Client: The target is a bacterial nuclear transport factor 2 family protein.

Target sequence: MTKAKQFETAWRQLCRGDFTLLEEITDPSFQAKSQGIIVDLEAYKGIIKALTESIIIGPFRVIYEADEFLCVHRYSKFRNAEIFDASITAVSYKDQKIITQESRREELDYDPSEGQDWNWGDYE

Starting nanobody: EVQLVESGGGLVKPGGSLRLSCAASGRTSGTIFTAWFRQAPGKEREFVSAITRSGDTIYADSVKGRFTISRDNAKNSLYLQMNSLRAEDTAVYYCAAGMPPTSPGVRGLRYYWGQGTLVTVSS

The predicted pose of the binder on its target:
Amino acid sequence: MTKAKQFETAWRQLCRGDFTLLEEITDPSFQAKSQGIIVDLEAYKGIIKALTESIIIGPFRVIYEADEFLCVHRYSKFRNAEIFDASITAVSYKDQKIITQESRREELDYDPSEGQDWNWGDYE
Amino acid sequence: EVQLVESGGGLVKPGGSLRLSCAASGRTSGTIFTAWFRQAPGKEREFVSAITRSGDTIYADSVKGRFTISRDNAKNSLYLQMNSLRAEDTAVYYCAAGMPPTSPGVRGLRYYWGQGTLVTVSS
Repeated sequence: MTKAKQFETAWRQLCRGDFTLLEEITDPSFQAKSQGIIVDLEAYKGIIKALTESIIIGPFRVIYEADEFLCVHRYSKFRNAEIFDASITAVSYKDQKIITQESRREELDYDPSEGQDWNWGDYE
Repeated sequence: EVQLVESGGGLVKPGGSLRLSCAASGRTSGTIFTAWFRQAPGKEREFVSAITRSGDTIYADSVKGRFTISRDNAKNSLYLQMNSLRAEDTAVYYCAAGMPPTSPGVRGLRYYWGQGTLVTVSS
């Protein structure tokens, strides 16, 4: 299983409240940085799980993968609105464990599933 | 729009307690979560605690067991009870709210911040 597949699997399990894989692949000193804010692993788990109440997590796409680094792209949609986001997340590894991630998010003015071979129902 | 005003900061000895308050005004009905963050001099702003729309509570490891977040929906207020305070808890504490995008829009999630309240833990 690639780092990208492992990361996506851990994220989707986390969204359902299963933290097992995320905890297995992540160093306890983990920090996520987003919009000038740092969160630790416990906060990260809670925040991401809470966001799934409002957001459908769409497909992941690998931008770059290396021994100590992963960069993935992701689409998201608000459950009760035609509002779409894209995110890029850079993930740093040490000793095969995630130690940091950093993300940037962009609000989209289009539905990224239009004209594609997937739909939002595939990810509900 | 949402405006957030923190209060309750001050000087306290190690082992002491403080209760922070955050009064929210404006359009608050769509808030996804409300949270406390803190920033010590020379450090990045770090997460402290949050409460979701459904009422679930989230705490950073460093404050678990010592801090308690709560909210009063009737008063549009968020609280942070801080017990067993340590010198390392010295920081400016910020209240924040995550708001969903307006429908039907192209806007994403918006974050609103208060001005902060200083907590100093010193002998």

Consultant: The structures are computed rather than measured, so every effect on binding is a prediction too.

Client: The first trial is V106I, numbering sequentially along each chain. Val106 in the binder's CDR3 only grazes target Glu107.

Consultant: Predicted binding is about the same, so the starting design stays as the reference, the best design so far. Ile106 also just grazes Glu107, and its extra carbon seems to find little to pack against.

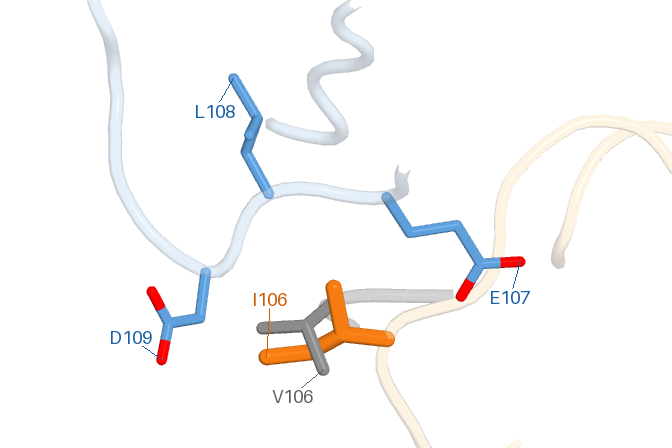
V106I beside target Glu107, Leu108 and Asp109, with the old side chain gray, the new one orange and target residues blue. Each close-up shows one of several predicted models, with close polar atoms joined by dashes; the text follows the consensus of the predictions, so the two can differ.

Client: What about I58D/P101Y? Ile58 in CDR2 rests on target Gly46 and Ile47, and Pro101 in CDR3 on target Phe78 and Ile83.

Consultant: That is a large predicted loss. The variant cannot be placed reliably on the target, so its contacts are unknown. A charge against a nonpolar helix surface may be costly, or tyrosine may fit poorly.

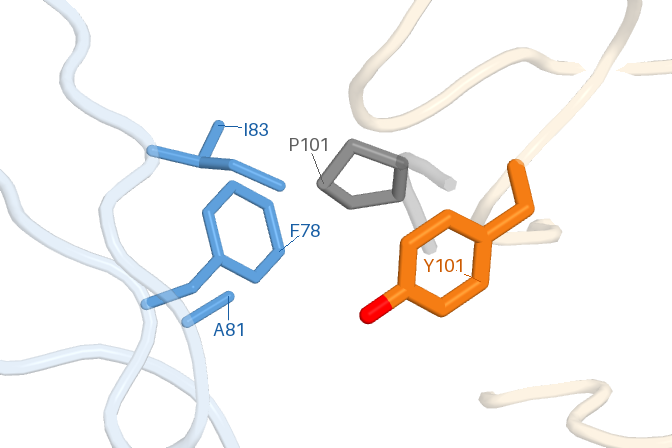
P101Y laid onto the earlier design's pose, near target Phe78, Ala81 and Ile83.

Client: And P101V, replacing that same proline beside target Phe78 and Ile83?

Consultant: This is expected to be a much stronger binder, and it becomes the reference. Val101 only brushes Ile83, but binder Arg45 now packs against target Ile37, and binder Leu109 gains a backbone hydrogen bond to target Glu107. Removing the rigid proline may let CDR3 settle better.

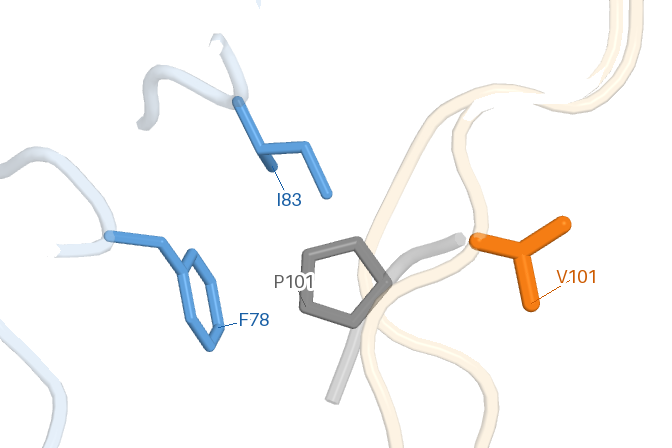
P101V with target Phe78 and Ile83.

Client: With Val101 in place, what does V106P do? Binder Val106 now has no steady target contact.

Consultant: It brings a large predicted loss. Pro106 hardly reaches target Glu107, while binder Ile32 loses target Phe78 and binder Thr52 loses its hydrogen bond to target Glu53. Proline's backbone restriction may reshape the loop and shift the binder.

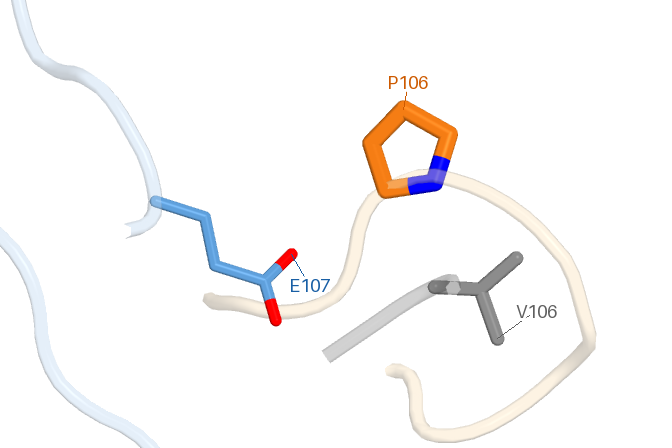
V106P near target Glu107, with the old binder laid onto the new pose.

Client: Next is T52H/P100F. Thr52 in CDR2 hydrogen-bonds to target Glu53, and Pro100 in CDR3 lies against target Phe78.

Consultant: The pair is expected to be a much weaker binder. His52 keeps that bond and touches target Ala50, and Phe100 spreads over target Leu51, Ser54, Ile55 and Phe78. However, binder Ile32, Arg45 and Ser54 each lose a contact. The bulkier rings may displace their neighbors, though neither can be blamed alone.

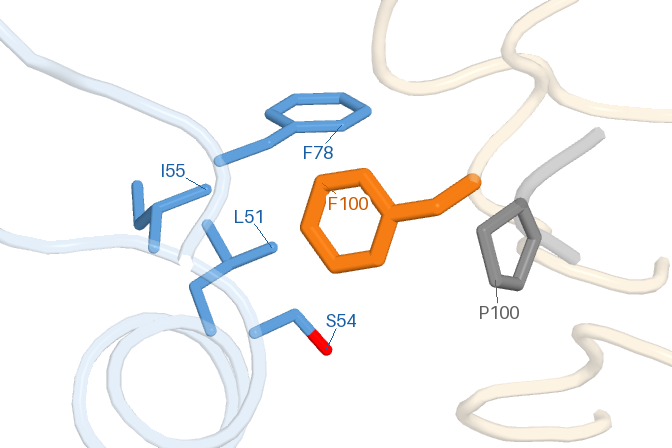
P100F with target Leu51, Ser54, Ile55 and Phe78, the old binder laid onto the new pose.

Client: How about V101I, where binder Val101 only brushes target Ile83?

Consultant: There is a predicted loss, so valine stays. Ile101 makes the same marginal contact, which leaves the difference unexplained.

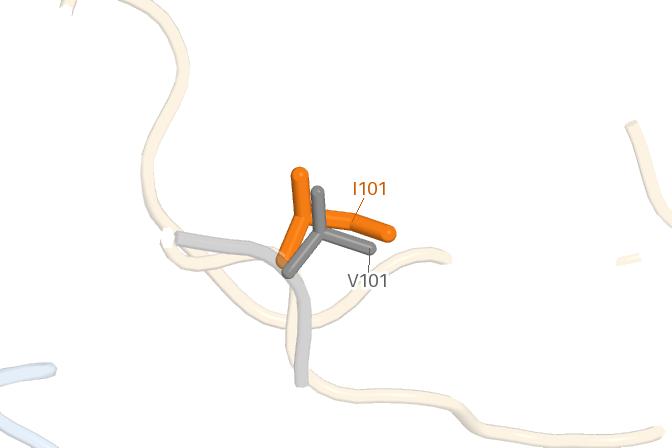
V101I, with no target residue close enough to draw.

Client: Then P100I/V106P? Binder Pro100 sits on target Phe78, and Val106 has no steady partner.

Consultant: The predicted loss is large. Ile100 packs against target Ser54 and Phe78, and binder Arg107 gains a salt bridge to target Glu107, but binder Ile32 and Thr52 lose the same contacts as with V106P alone. Pro106 could account for the result, so this says little about Ile100.

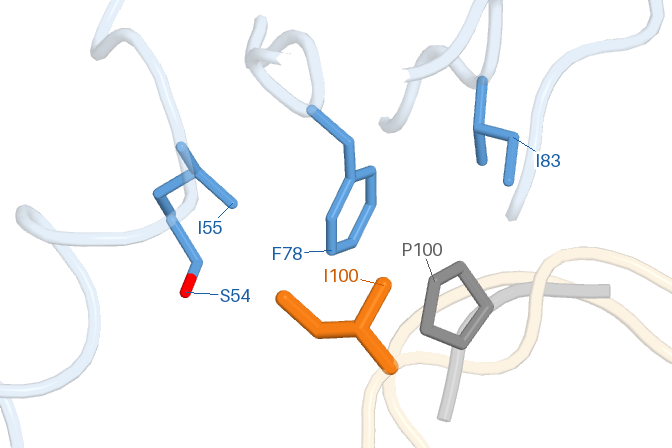
P100I with target Ser54, Ile55, Phe78 and Ile83.

Client: What happens with I32F/R107H? Ile32 in CDR1 touches target Ser54 and Phe78. Arg107 in CDR3 lies on target Ile83 and hydrogen-bonds to the backbone of target Asp109.

Consultant: A much weaker binder is expected. Phe32 touches target Leu51 and Ser54, and His107 meets target Glu107 through packing and a backbone hydrogen bond. The salt bridge from framework Glu44 to target Lys33 disappears, suggesting a wider shift that either mutation could cause.

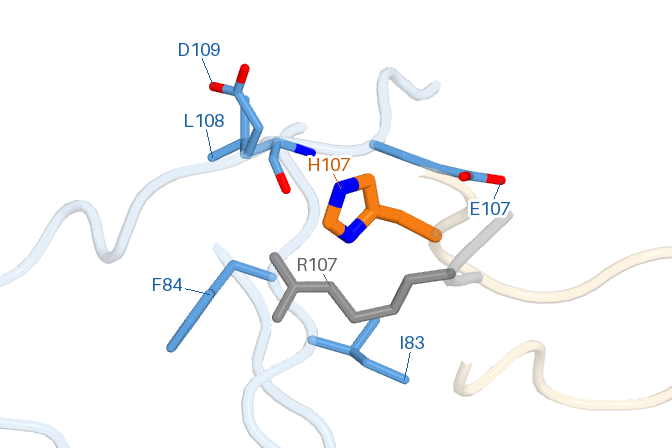
R107H with target Ile83, Glu107 and Asp109, the old binder laid onto the new pose.

Client: And S103D/G105T? Neither of the original CDR3 residues steadily touches the target.

Consultant: They give a predicted loss. The replacements make no steady contact either, but binder Ile32 loses target Phe78 and binder Thr102 loses target Ile83. The effect may run through loop shape, since glycine allows bends that threonine resists, though the added charge could also matter.

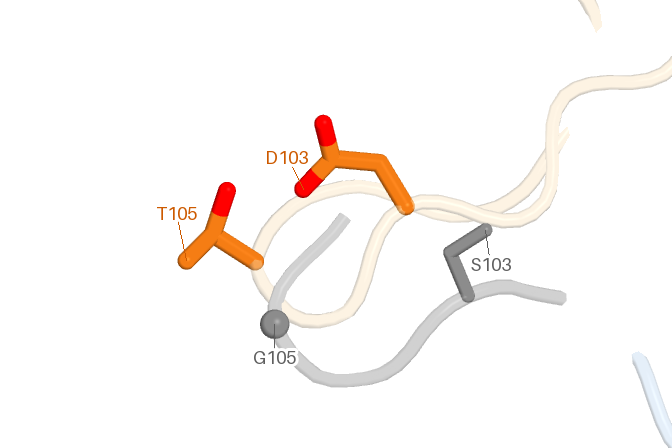
S103D/G105T, with no target residue close enough to draw.

Client: What of S54D/V106P? The binder's Ser54, in CDR2, hydrogen-bonds to target Glu53, while Val106 has no steady contact.

Consultant: This trial shows a large predicted loss. Asp54 trades the hydrogen bond for a negative charge beside Glu53, and Pro106 just grazes target Glu107. Repulsion is plausible, but V106P already does poorly alone, so the aspartate's share is unknown.

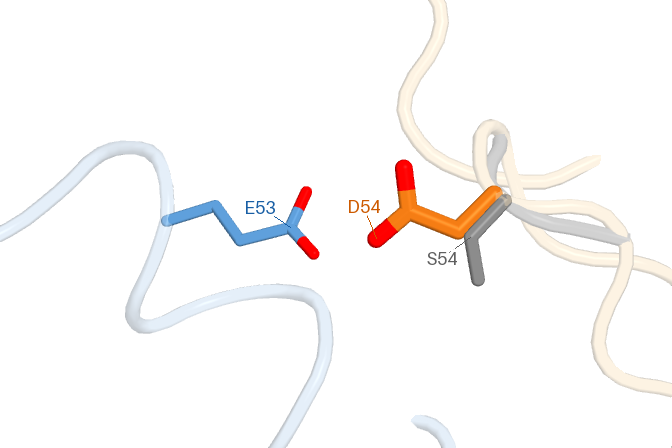
S54D near target Glu53, with the old binder laid onto the new pose.

Client: Next is G98L/P100I, both in CDR3. Gly98 has no steady target contact, and Pro100 rests on target Phe78.

Consultant: That is a predicted gain, and both mutations join Val101 in the reference. Ile100 keeps the Phe78 contact, and Leu98 lightly touches target Leu51. Binder Ile32 and Leu109 now pack against Leu51, and binder Phe33 against target Ile47. Better nonpolar packing along the helix may outweigh Ile32 leaving Phe78 and binder Thr52 leaving target Glu53. The credit belongs to the pair.

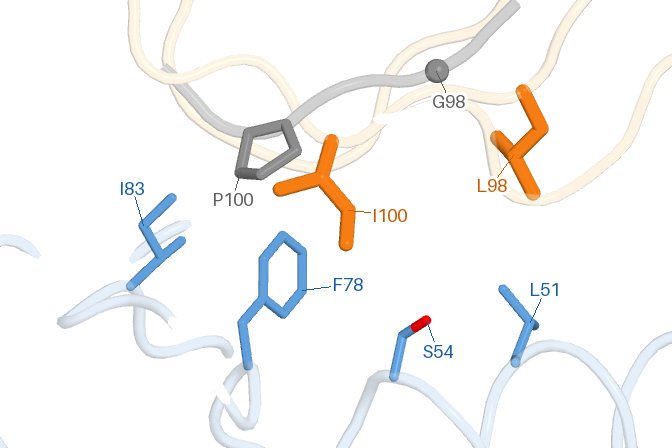
G98L/P100I with target Leu51, Ser54, Phe78 and Ile83.

Client: On that reference, what does S103G do? Binder Ser103 still has no steady partner.

Consultant: Predicted binding is essentially unchanged, so serine stays. Gly103 has no steady contact either, although binder Arg107 picks up target Ile83. The serine side chain appears dispensable.

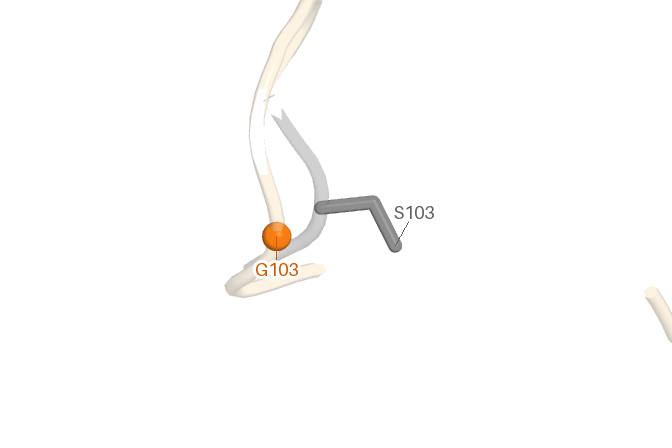
S103G, with no target residue close enough to draw.

Client: And V101R? Binder Val101 still only skims target Ile83.

Consultant: The prediction is level with the reference, which is kept. Arg101 also just skims Ile83. Tolerance of such a different side chain suggests that valine's earlier benefit is not a matter of snug nonpolar packing.

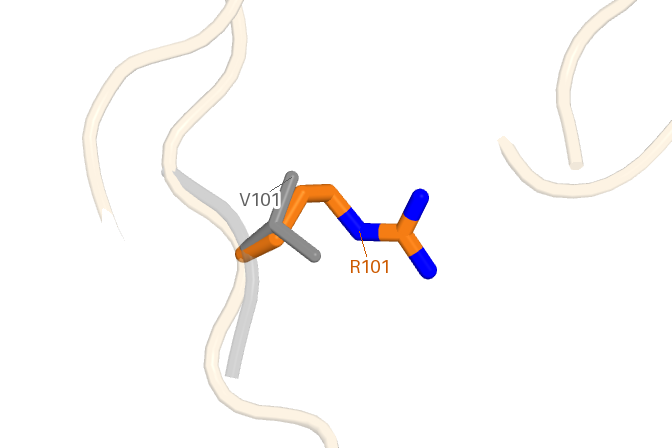
V101R, with no target residue close enough to draw.

Client: What about L98M/I100Q? Binder Leu98 lightly touches target Leu51, and Ile100 packs against target Phe78.

Consultant: Neither a gain nor a loss is predicted, and the reference stands. Met98 grazes Leu51, while Gln100 keeps Phe78 and hydrogen-bonds to target Ser54 and Asn80. Those bonds may be offset by the cost of taking an amide out of water, or by binder Ile58 and Leu109 losing target Ile47 and Leu51, respectively.

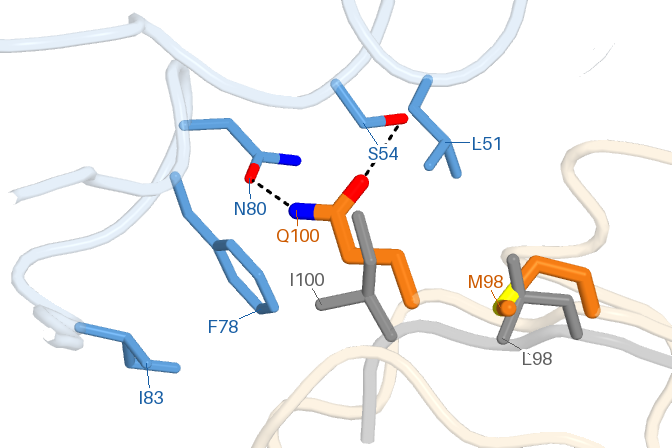
L98M/I100Q with target Leu51, Ser54, Phe78 and Asn80.

Client: And I58V/R107G? Binder Ile58 covers target Ala43, Gly46 and Ile47, and Arg107 now hydrogen-bonds to the backbone of target Glu82.

Consultant: This is expected to be a much weaker binder. Val58 keeps Ala43 and Gly46 but misses Ile47, and Gly107 exchanges the Glu82 bond for a backbone hydrogen bond to target Glu107. Shorter reach at either site, or a looser CDR3, could be responsible.

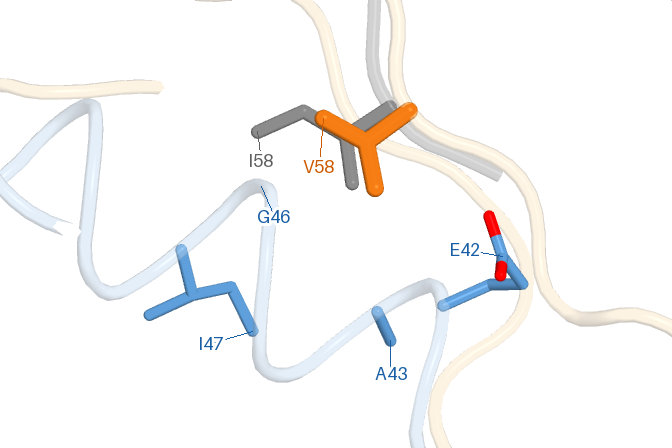
I58V with target Glu42, Ala43, Gly46 and Ile47.

Client: Which design is best overall?

Consultant: The one carrying G98L/P100I/P101V. It is expected to be a much stronger binder than the start, and its interface is modeled with confidence.

Final sequence: EVQLVESGGGLVKPGGSLRLSCAASGRTSGTIFTAWFRQAPGKEREFVSAITRSGDTIYADSVKGRFTISRDNAKNSLYLQMNSLRAEDTAVYYCAALMIVTSPGVRGLRYYWGQGTLVTVSS

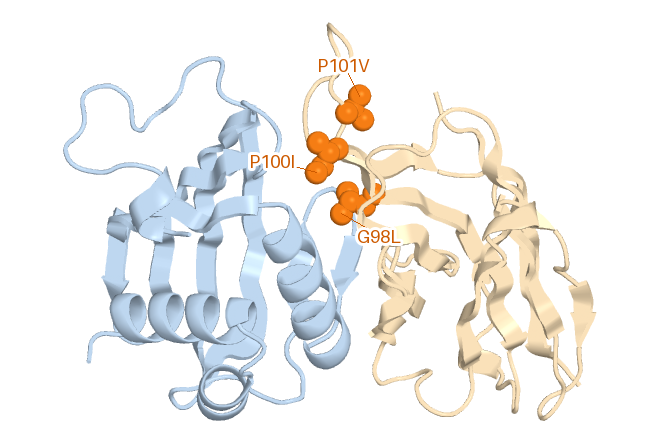
The whole final complex, with the target pale blue, the binder pale orange and side chains that differ from the start as orange spheres.

Client: So what does this target want from a binder?

Consultant: The predictions favor broad nonpolar coverage, much of it from the framework. Binder Phe37 and Trp113, with CDR3 Tyr111, set aromatic rings against target Ile37, while binder Arg45 and Phe47 pair their backbones with target Ile38. Binder Glu44 and Lys64 supply opposite charges for target Lys33 and Glu42. These positions are never mutated, so their roles rest on modeled contacts alone.

The target helix from Ala43 to Leu51 takes hydrophobic side chains from binder Ile32, Phe33, Phe47, Ile58 and Leu109, and target Phe78 meets binder position 100. In CDR3, the predictions favor Leu98 with Ile100, or about equally Met98 with Gln100, and valine or arginine at 101.

They disfavor proline at 106, and proline or isoleucine in place of Val101. Less certainly, because the evidence comes from paired mutations, they favor keeping Ile58, Gly105 and Arg107, and avoiding aromatic rings at 32, 52, 100 and 101 and aspartate at 54, 58 and 103.